Side-chain substitutions in a minibinder against an FCP1 homology domain

The target is an FCP1 homology domain-containing protein from Nitrospirota.

Target sequence: MKTVPILFHDIDGVLFGDYAGEFQLRPGVKSWLAWAHEHFELVWLTSWESERIKTLLKVLYCEKFRPDEDPPVFHHANWTKLENKVAWVQQAVQKLNGREWFWIDDDIGKFEPEIEAAGIPLTRCIQANPAGQDELTVIQSVLARRLAGLGTNVDGPEKDRAA

Starting binder sequence: SGKYLDRFTDAQKDRFESLLLELVRDDEDEDAARRFRELLQAVLGEYAGSSEAWEDILRNMWPPFDEDDFQFDMNILEARFGN

Predicted complex (target, then binder):
């Protein structure tokens, strides 16, 4: 079994965006989730109830559920049982001990002073633009480049994967 | 695969999906609930309030993670559209 990086993943502002006058699912969300599940262990960092998240996920990537195999692993980090999201990530990262991780959230900029005070590297935090319709494509390109860099750590990333 | 699910066109399945997710995000959204009821009535007619029809649709359209998420979806439908 291959250990993949952890991706702490928000829902509102990341899978949904505020564009064209509505807060709605971003185009490409199904494609994004299919890719993300192949490359990360997803941890849903959200105040949503687990059952709501499960319905959202089964609808959005049902092609990844095969009835004769185990369902995808589901991890929910309901941060509202702690002080805030930053406190939750700080505690989680302390336990990772060198395992690669990233955090996607539309509120990274809002939390920046708290993130820095908690000793969380901002280079692992990815700001989702809530108004960006193509934002999932941008994020995928960023993360694909980061993953390629992990595989070529001798010389750094020279491969251009964004198009 | 499901006899009630097979009544939906692809476009109607997309609308079912979209409206269910709107209600999953906010189960107090009255406009989404009204639009969902209209879709169920248009496709299922007399079976629009039927738990048997909803179970068929939910189990055949998307396999559930577990019984809890299935029951949550059924509770949304029964609370808003059952009678």
């Amino acid at each position: 079994m291959k250990t993949v990086p952890i991706l702490f993943h928000d829902i509102d502002g990341v899978l949904f965006g505020d564009y064209a006058g509505e807060f709605q699912l971003r185009p490409g969300v199904k494609s994004w989730l299919a890719w993300a599940h192949e490359h990360f262990e997803l941890v849903w960092l959200t105040s949503w109830e687990s059952e709501r998240i499960k319905t959202l996920l089964k609808v959005l990537y049902c092609e990844k559920f095969r009835p004769d195999e185990d369902p995808p692993v589901f991890h929910h980090a309901n941060w509202t049982k702690l002080e805030n999201k930053v406190a939750w990530v700080q505690q989680a990262v302390q336990k990772l001990n060198g395992r690669e991780w990233f955090w996607i959230d539309d509120d990274i900029g809002k939390f920046e002073p708290e993130i820095e005070a908690a000793g969380i590297p901002l280079t692992r935090c990815i700001q989702a633009n809530p108004a960006g319709q193509d934002e999932l494509t941008v994020i995928q390109s960023v993360l694909a480049r980061r993953l390629a860099g992990l595989g070529t750590n001798v010389d750094g990333p020279e491969k251009d994967r964004a198009a | 695969s499901g006899k009630y699910l097979d009544r939906f066109t692809d476009a109607q399945k997309d609308r079912f999906e979209s409206l269910l997710l709107e209600l999953v995000r906010d189960d107090e959204d009255e406009d989404a609930a009204r639009r969902f009821r209209e879709l169920l009535q248009a496709v299922l007619g007399e079976y629009a309030g039927s738990s048997e029809a909803w179970e068929d649709i939910l189990r055949n359209m998307w396999p559930p993670f577990d019984e809890d998420d299935f029951q949550f979806d059924m509770n949304i439908l029964e609370a808003r559209f059952g009678n």

All structures and binding effects described here are computed predictions, and none has been measured experimentally.

The first mutant, L21→K, replaces a leucine on the binder's first helix that rests against target L56 and V59. Predicted affinity decreases sharply, and the starting design remains the running best. The mutant has no reliable modelled pose, probably because a charged amine is costly to bury against two hydrophobic side chains.

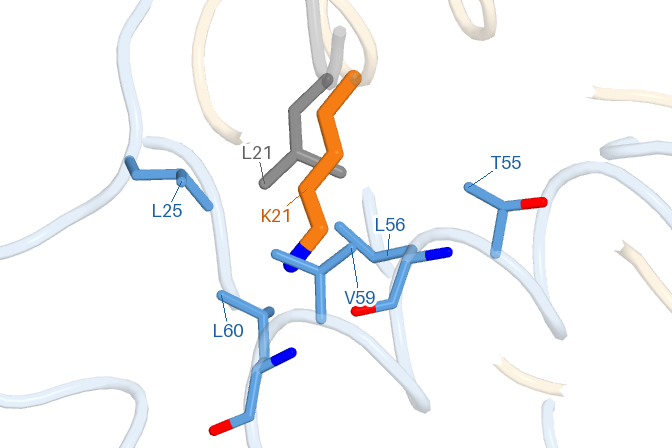
L21→K overlaid on the earlier pose, with the old side chain in gray, the new one in orange and target L25, T55, L56, V59 and L60 in blue. Dashes in these pictures mark polar contacts in a single prediction; some don't hold up in repeat predictions, and the text doesn't count them.

One turn along, R25→H replaces an arginine that forms a salt bridge with target D12 and lies against F16, F23 and W48. Predicted affinity is essentially unchanged, and the mutation is not kept. Histidine loses the salt bridge but still meets all three aromatic residues, suggesting that packing matters more here than charge.

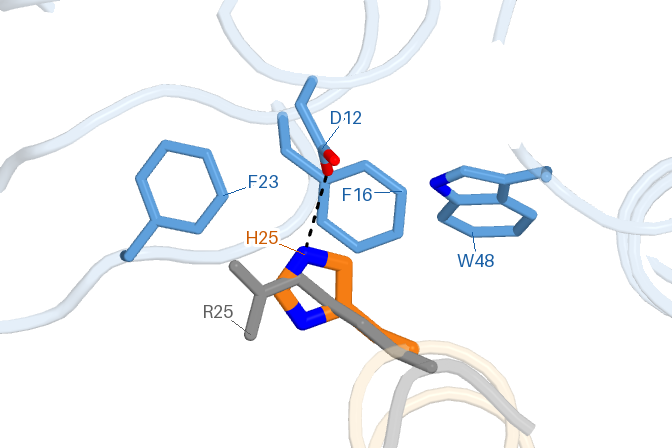
R25→H beside target D12, F16, F23 and W48.

F65→L/F72→L removes two binder rings, one in a loop touching target K54, L57, K58 and F74, the other on the fourth helix against target E51 and R52. A large decrease in predicted affinity follows. No dependable pose emerges; leucine may cover too little surface, although the two mutations cannot be judged separately.

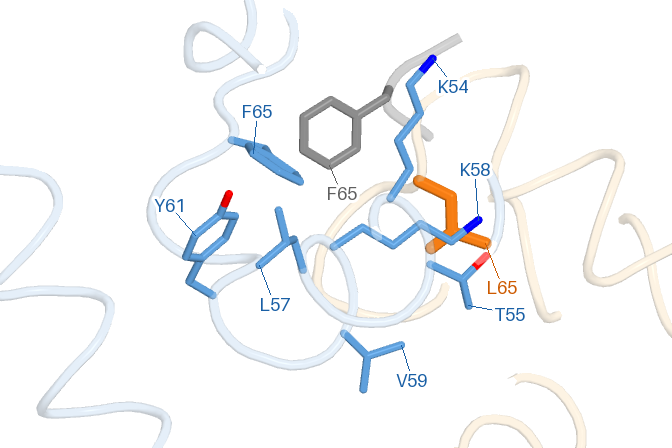
F65→L overlaid on the earlier pose, near target K54, L57, K58 and Y61.

F65→I/D73→S changes the same loop residue along with a fourth-helix aspartate that hydrogen-bonds to target T55 and pairs with K58. Predicted affinity decreases steeply. The binder cannot be placed with confidence, which could reflect the loss of the ring, the polar contacts or both.

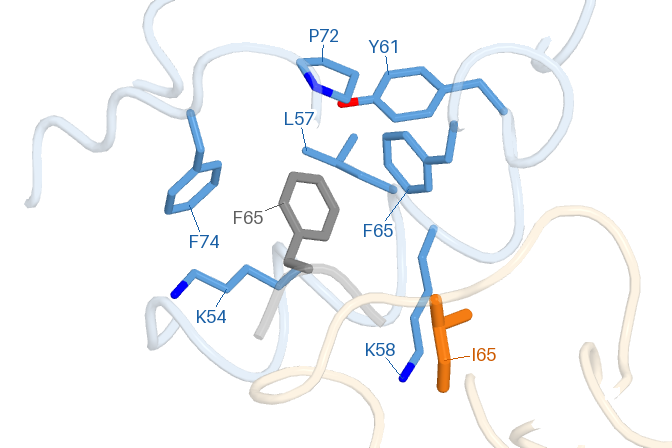
F65→I overlaid on the earlier pose, near target K54, L57, K58 and F74.

L21→F/D69→E enlarges both the leucine facing target L56 and V59 and a fourth-helix aspartate that touches target K54 and forms a salt bridge with K58. Predicted affinity decreases greatly, and the pose is uncertain. Each position keeps its general chemical character, so a poor steric fit at either is plausible.

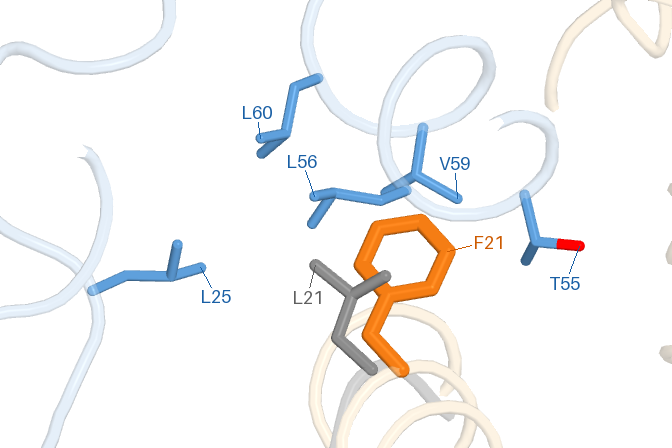
L21→F overlaid on the earlier pose, near target L56, V59 and L60.

In P64→A/F72→D, the binder gives up a loop proline that only grazes target K58 and the ring lying against target E51 and R52. The result is a large decrease in predicted affinity, with no convincing pose. Aspartate may be repelled by target E51, and alanine may loosen the loop.

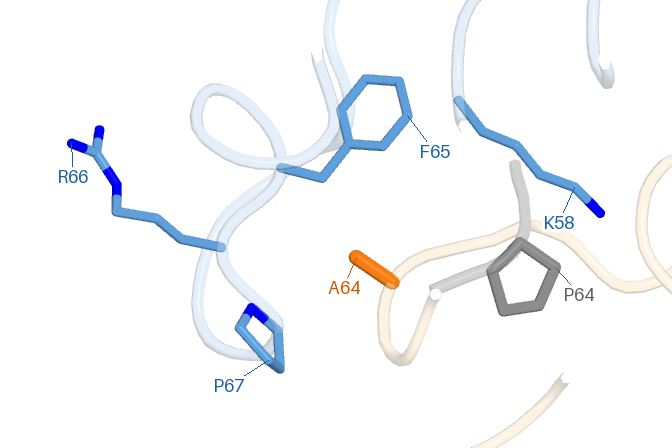
P64→A overlaid on the earlier pose, near target K58, F65, R66 and P67.

D69→Q puts a neutral amide in place of the aspartate that contacts target K54 and K58. Predicted affinity decreases. Glutamine still touches K54 and hydrogen-bonds to target T55, but K58 loses its salt bridges to both this position and binder D73. The longer side chain apparently fits this site less well.

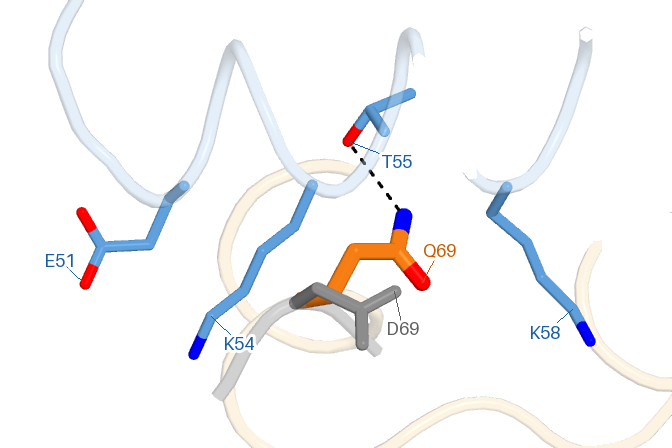
D69→Q beside target E51, K54, T55 and K58.

R25→V shortens the side chain that reaches target D12, F16, F23 and W48. Predicted affinity decreases, and the model settles on no clear pose. Since histidine is tolerated without the salt bridge, valine is probably too small to cover the aromatic cluster.

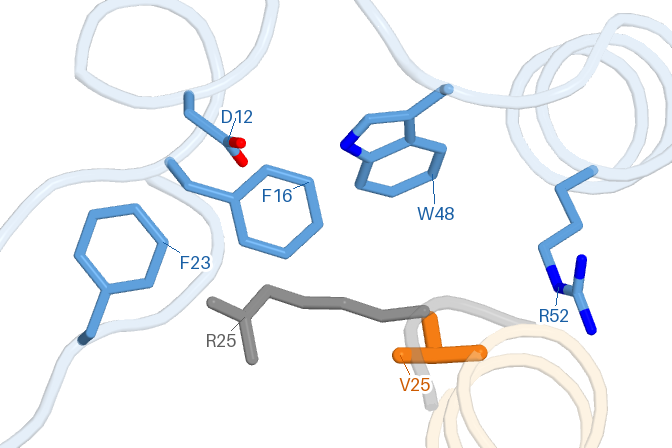
R25→V with target D12, F16, F23, W48 and R52.

R25→L/F72→D replaces that same arginine together with the phenylalanine beside target E51 and R52. Predicted affinity decreases strongly, leaving no trustworthy pose. Both mutants containing F72→D thus fare similarly, which casts suspicion on the aspartate, though neither isolates it.

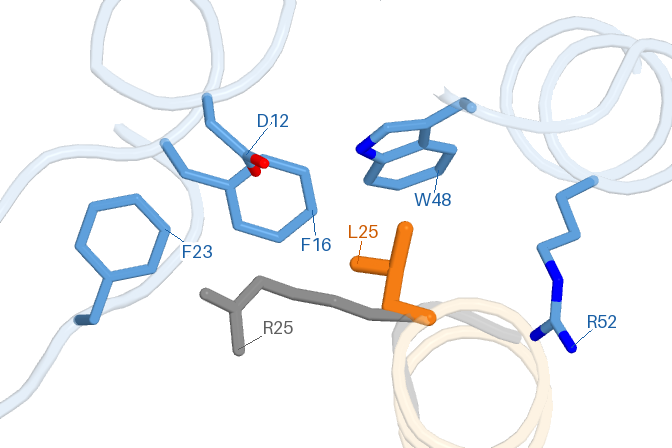
R25→L overlaid on the earlier pose, near target D12, F16, F23 and W48.

D66→T removes a carboxylate in the binder's loop that pairs with target K54. This single mutation decreases predicted affinity sharply. No reliable contacts can be assigned, but the salt bridge may anchor the loop in the starting design, or the branched threonine may distort its backbone.

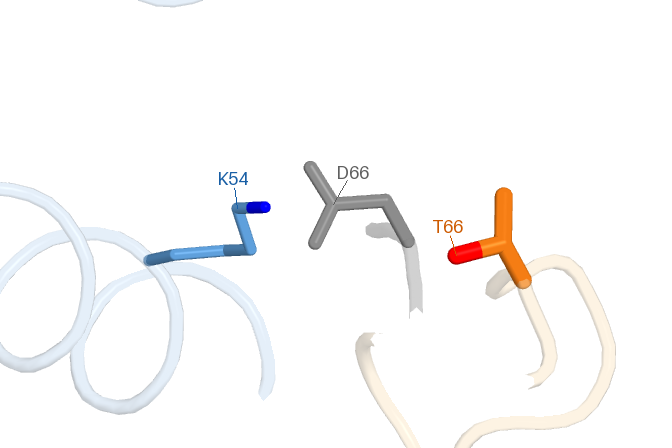
D66→T with target K54.

W62→Y/D69→S reduces the size of a loop residue lying on target K58 and V59 and of the aspartate paired with K58. Predicted affinity holds about level, so the starting design is still the running best. Tyrosine keeps both contacts, serine touches target K54 and hydrogen-bonds to K58, and binder P63 now meets target F65. The replacements seem to preserve much of what the original residues provide.

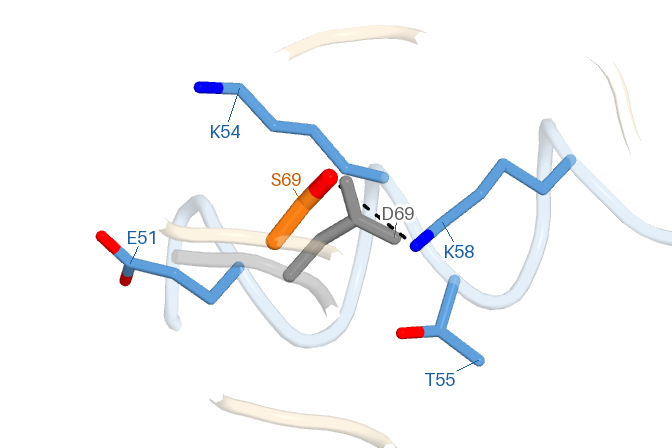
D69→S beside target E51, K54, T55 and K58.

E22→R reverses the charge of a residue on the binder's first helix that has no steady contact with the target. Predicted affinity increases, and this mutant becomes the running best. The arginine lies against target F16 and F23, hydrogen-bonds to the F23 backbone and forms a salt bridge with the target's own E22. The pose shifts, bringing binder R15 and R35 to that glutamate as well, while binder F65 leaves target F74 and binder D73 loses its hydrogen bond to target T55. Arginine probably suits the site because it can engage an acid, a backbone and aromatic rings at once.

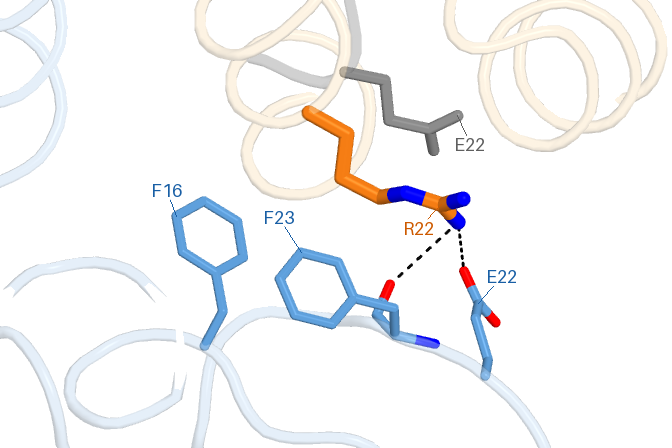
Binder E22→R beside target F16, E22 and F23.

On this background, E17→R/L21→Y replaces a first-helix glutamate that pairs with target K30 and touches V59, and the leucine now nestled among target L25, L56, V59 and L60. Predicted affinity decreases greatly, with no well-defined pose. Repulsion from K30 and crowding of the hydrophobic patch are both possible causes.

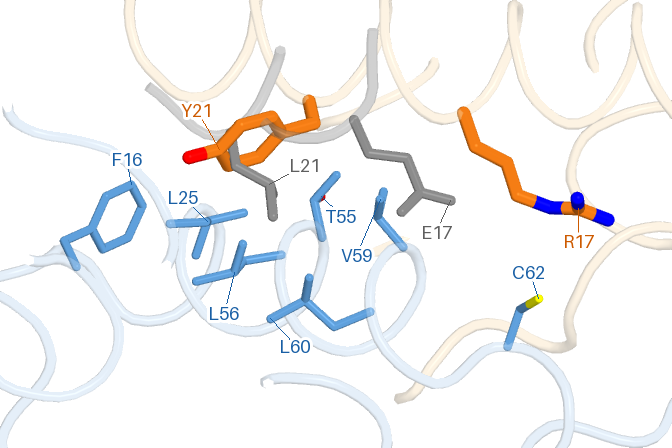
E17→R/L21→Y with target L25, L56, V59 and L60.

F65→I/D73→M alters the loop phenylalanine, now against target K54, K58, F65, P71 and P72, and the aspartate paired with target K58. Predicted affinity increases, and both mutations are carried forward. Isoleucine only brushes target C62, whereas methionine rests on target V59. Binder P63 gains contacts with target C62 and E63, and binder D66 pairs with K58. New hydrophobic packing and a resettled loop may together explain the gain. The contrast with F65→I/D73→S could stem from the methionine, from the pose that follows E22→R, or from both.

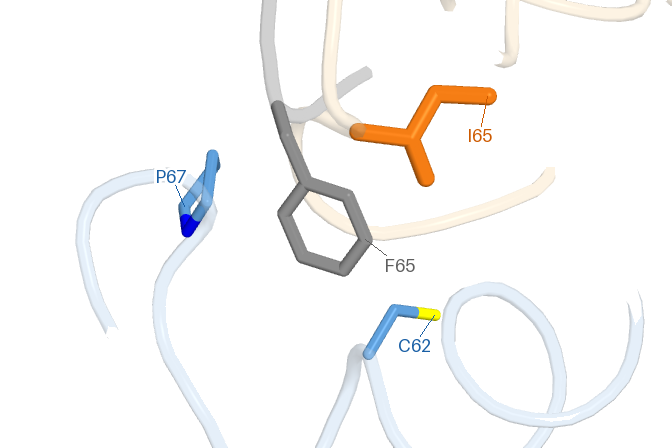
F65→I near target C62 and P67, with the old binder overlaid on the new pose.

D69→S is next made alone, replacing an aspartate that here hydrogen-bonds to target T55 and pairs with K58. Predicted affinity increases greatly, giving a new running best. Serine sits against T55 and binder F72 gains contact with target E51, while the salt bridge from binder D66 to K58 disappears. These contacts do not readily explain so large a gain. A smaller residue may let the fourth helix seat better, though the neutral result with W62→Y suggests that any benefit depends on the surrounding sequence.

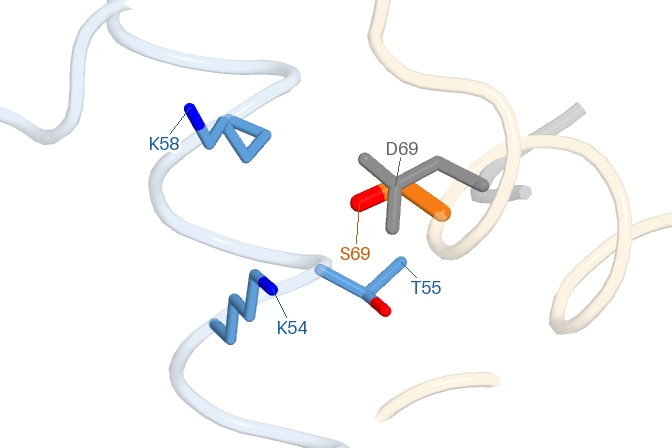
D69→S beside target K54, T55 and K58.

F72→E exchanges the ring spanning target E51, R52 and T55 for a carboxylate. Predicted affinity decreases. Glutamate touches and hydrogen-bonds to T55 but no longer covers the other two, and binder D27 loses its salt bridge to R52. Broad packing appears more useful here than a charge, even though the target residues are polar.

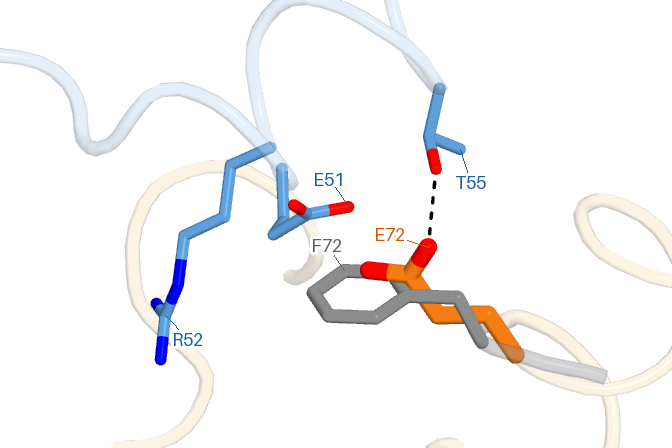
F72→E beside target E51, R52 and T55.

R22→K/I65→M changes the arginine engaging target F16, E22 and F23, and the isoleucine that skims target K58, C62 and P67. The pair decreases predicted affinity and is not kept. Lysine retains the salt bridge and both interactions with F23 but loses F16, while methionine makes only glancing contact with target V59 and P67. Losing arginine's flat guanidinium group may be responsible, although an effect of the methionine cannot be excluded.

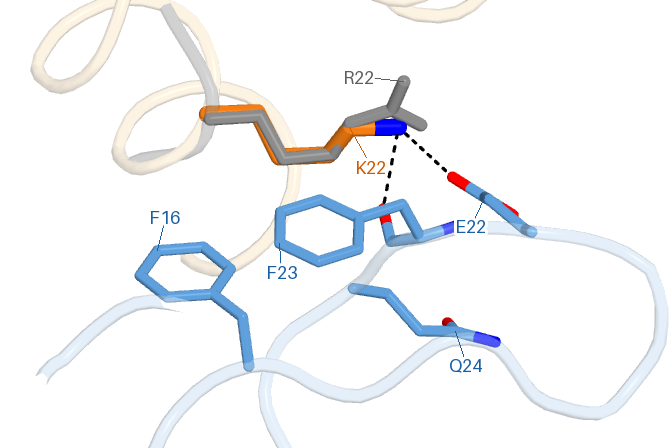
R22→K beside target F16, E22, F23 and Q24.

The best design overall carries E22→R/F65→I/D69→S/D73→M. Its predicted affinity is far higher than that of the starting design, and its interface is modelled with confidence.

Final binder sequence: SGKYLDRFTDAQKDRFESLLLRLVRDDEDEDAARRFRELLQAVLGEYAGSSEAWEDILRNMWPPIDEDSFQFMMNILEARFGN

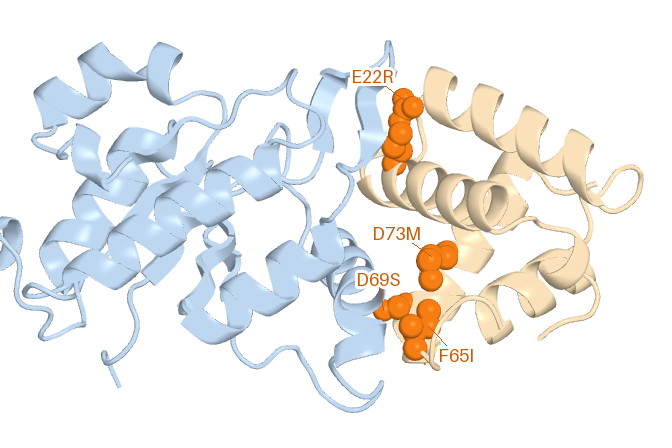
The whole final complex, with the target in pale blue, the binder in pale orange and side chains that differ from the start as orange spheres.

Against this target, the predictions favor a first helix that sets leucine 21 on target L56, V59 and L60, with glutamate 17 near target K30. They favor arginine at binder position 22 to engage target F16, E22 and F23, and arginine or histidine at 25 to cover the aromatic cluster that includes target W48. On the fourth helix, the preferred combination is a small serine at 69 against target T55, phenylalanine at 72 across E51 and R52, and methionine at 73 on V59, the last tested only together with isoleucine at 65. In the binder's loop, the predictions support keeping an aromatic residue at 62 and aspartate at 66.

The predictions disfavor lysine at binder position 21, valine at 25, threonine at 66, glutamine at 69 and an acid at 72. Aromatic residues at 21 and a positive charge at 17 also look best avoided, although that evidence comes only from double mutants.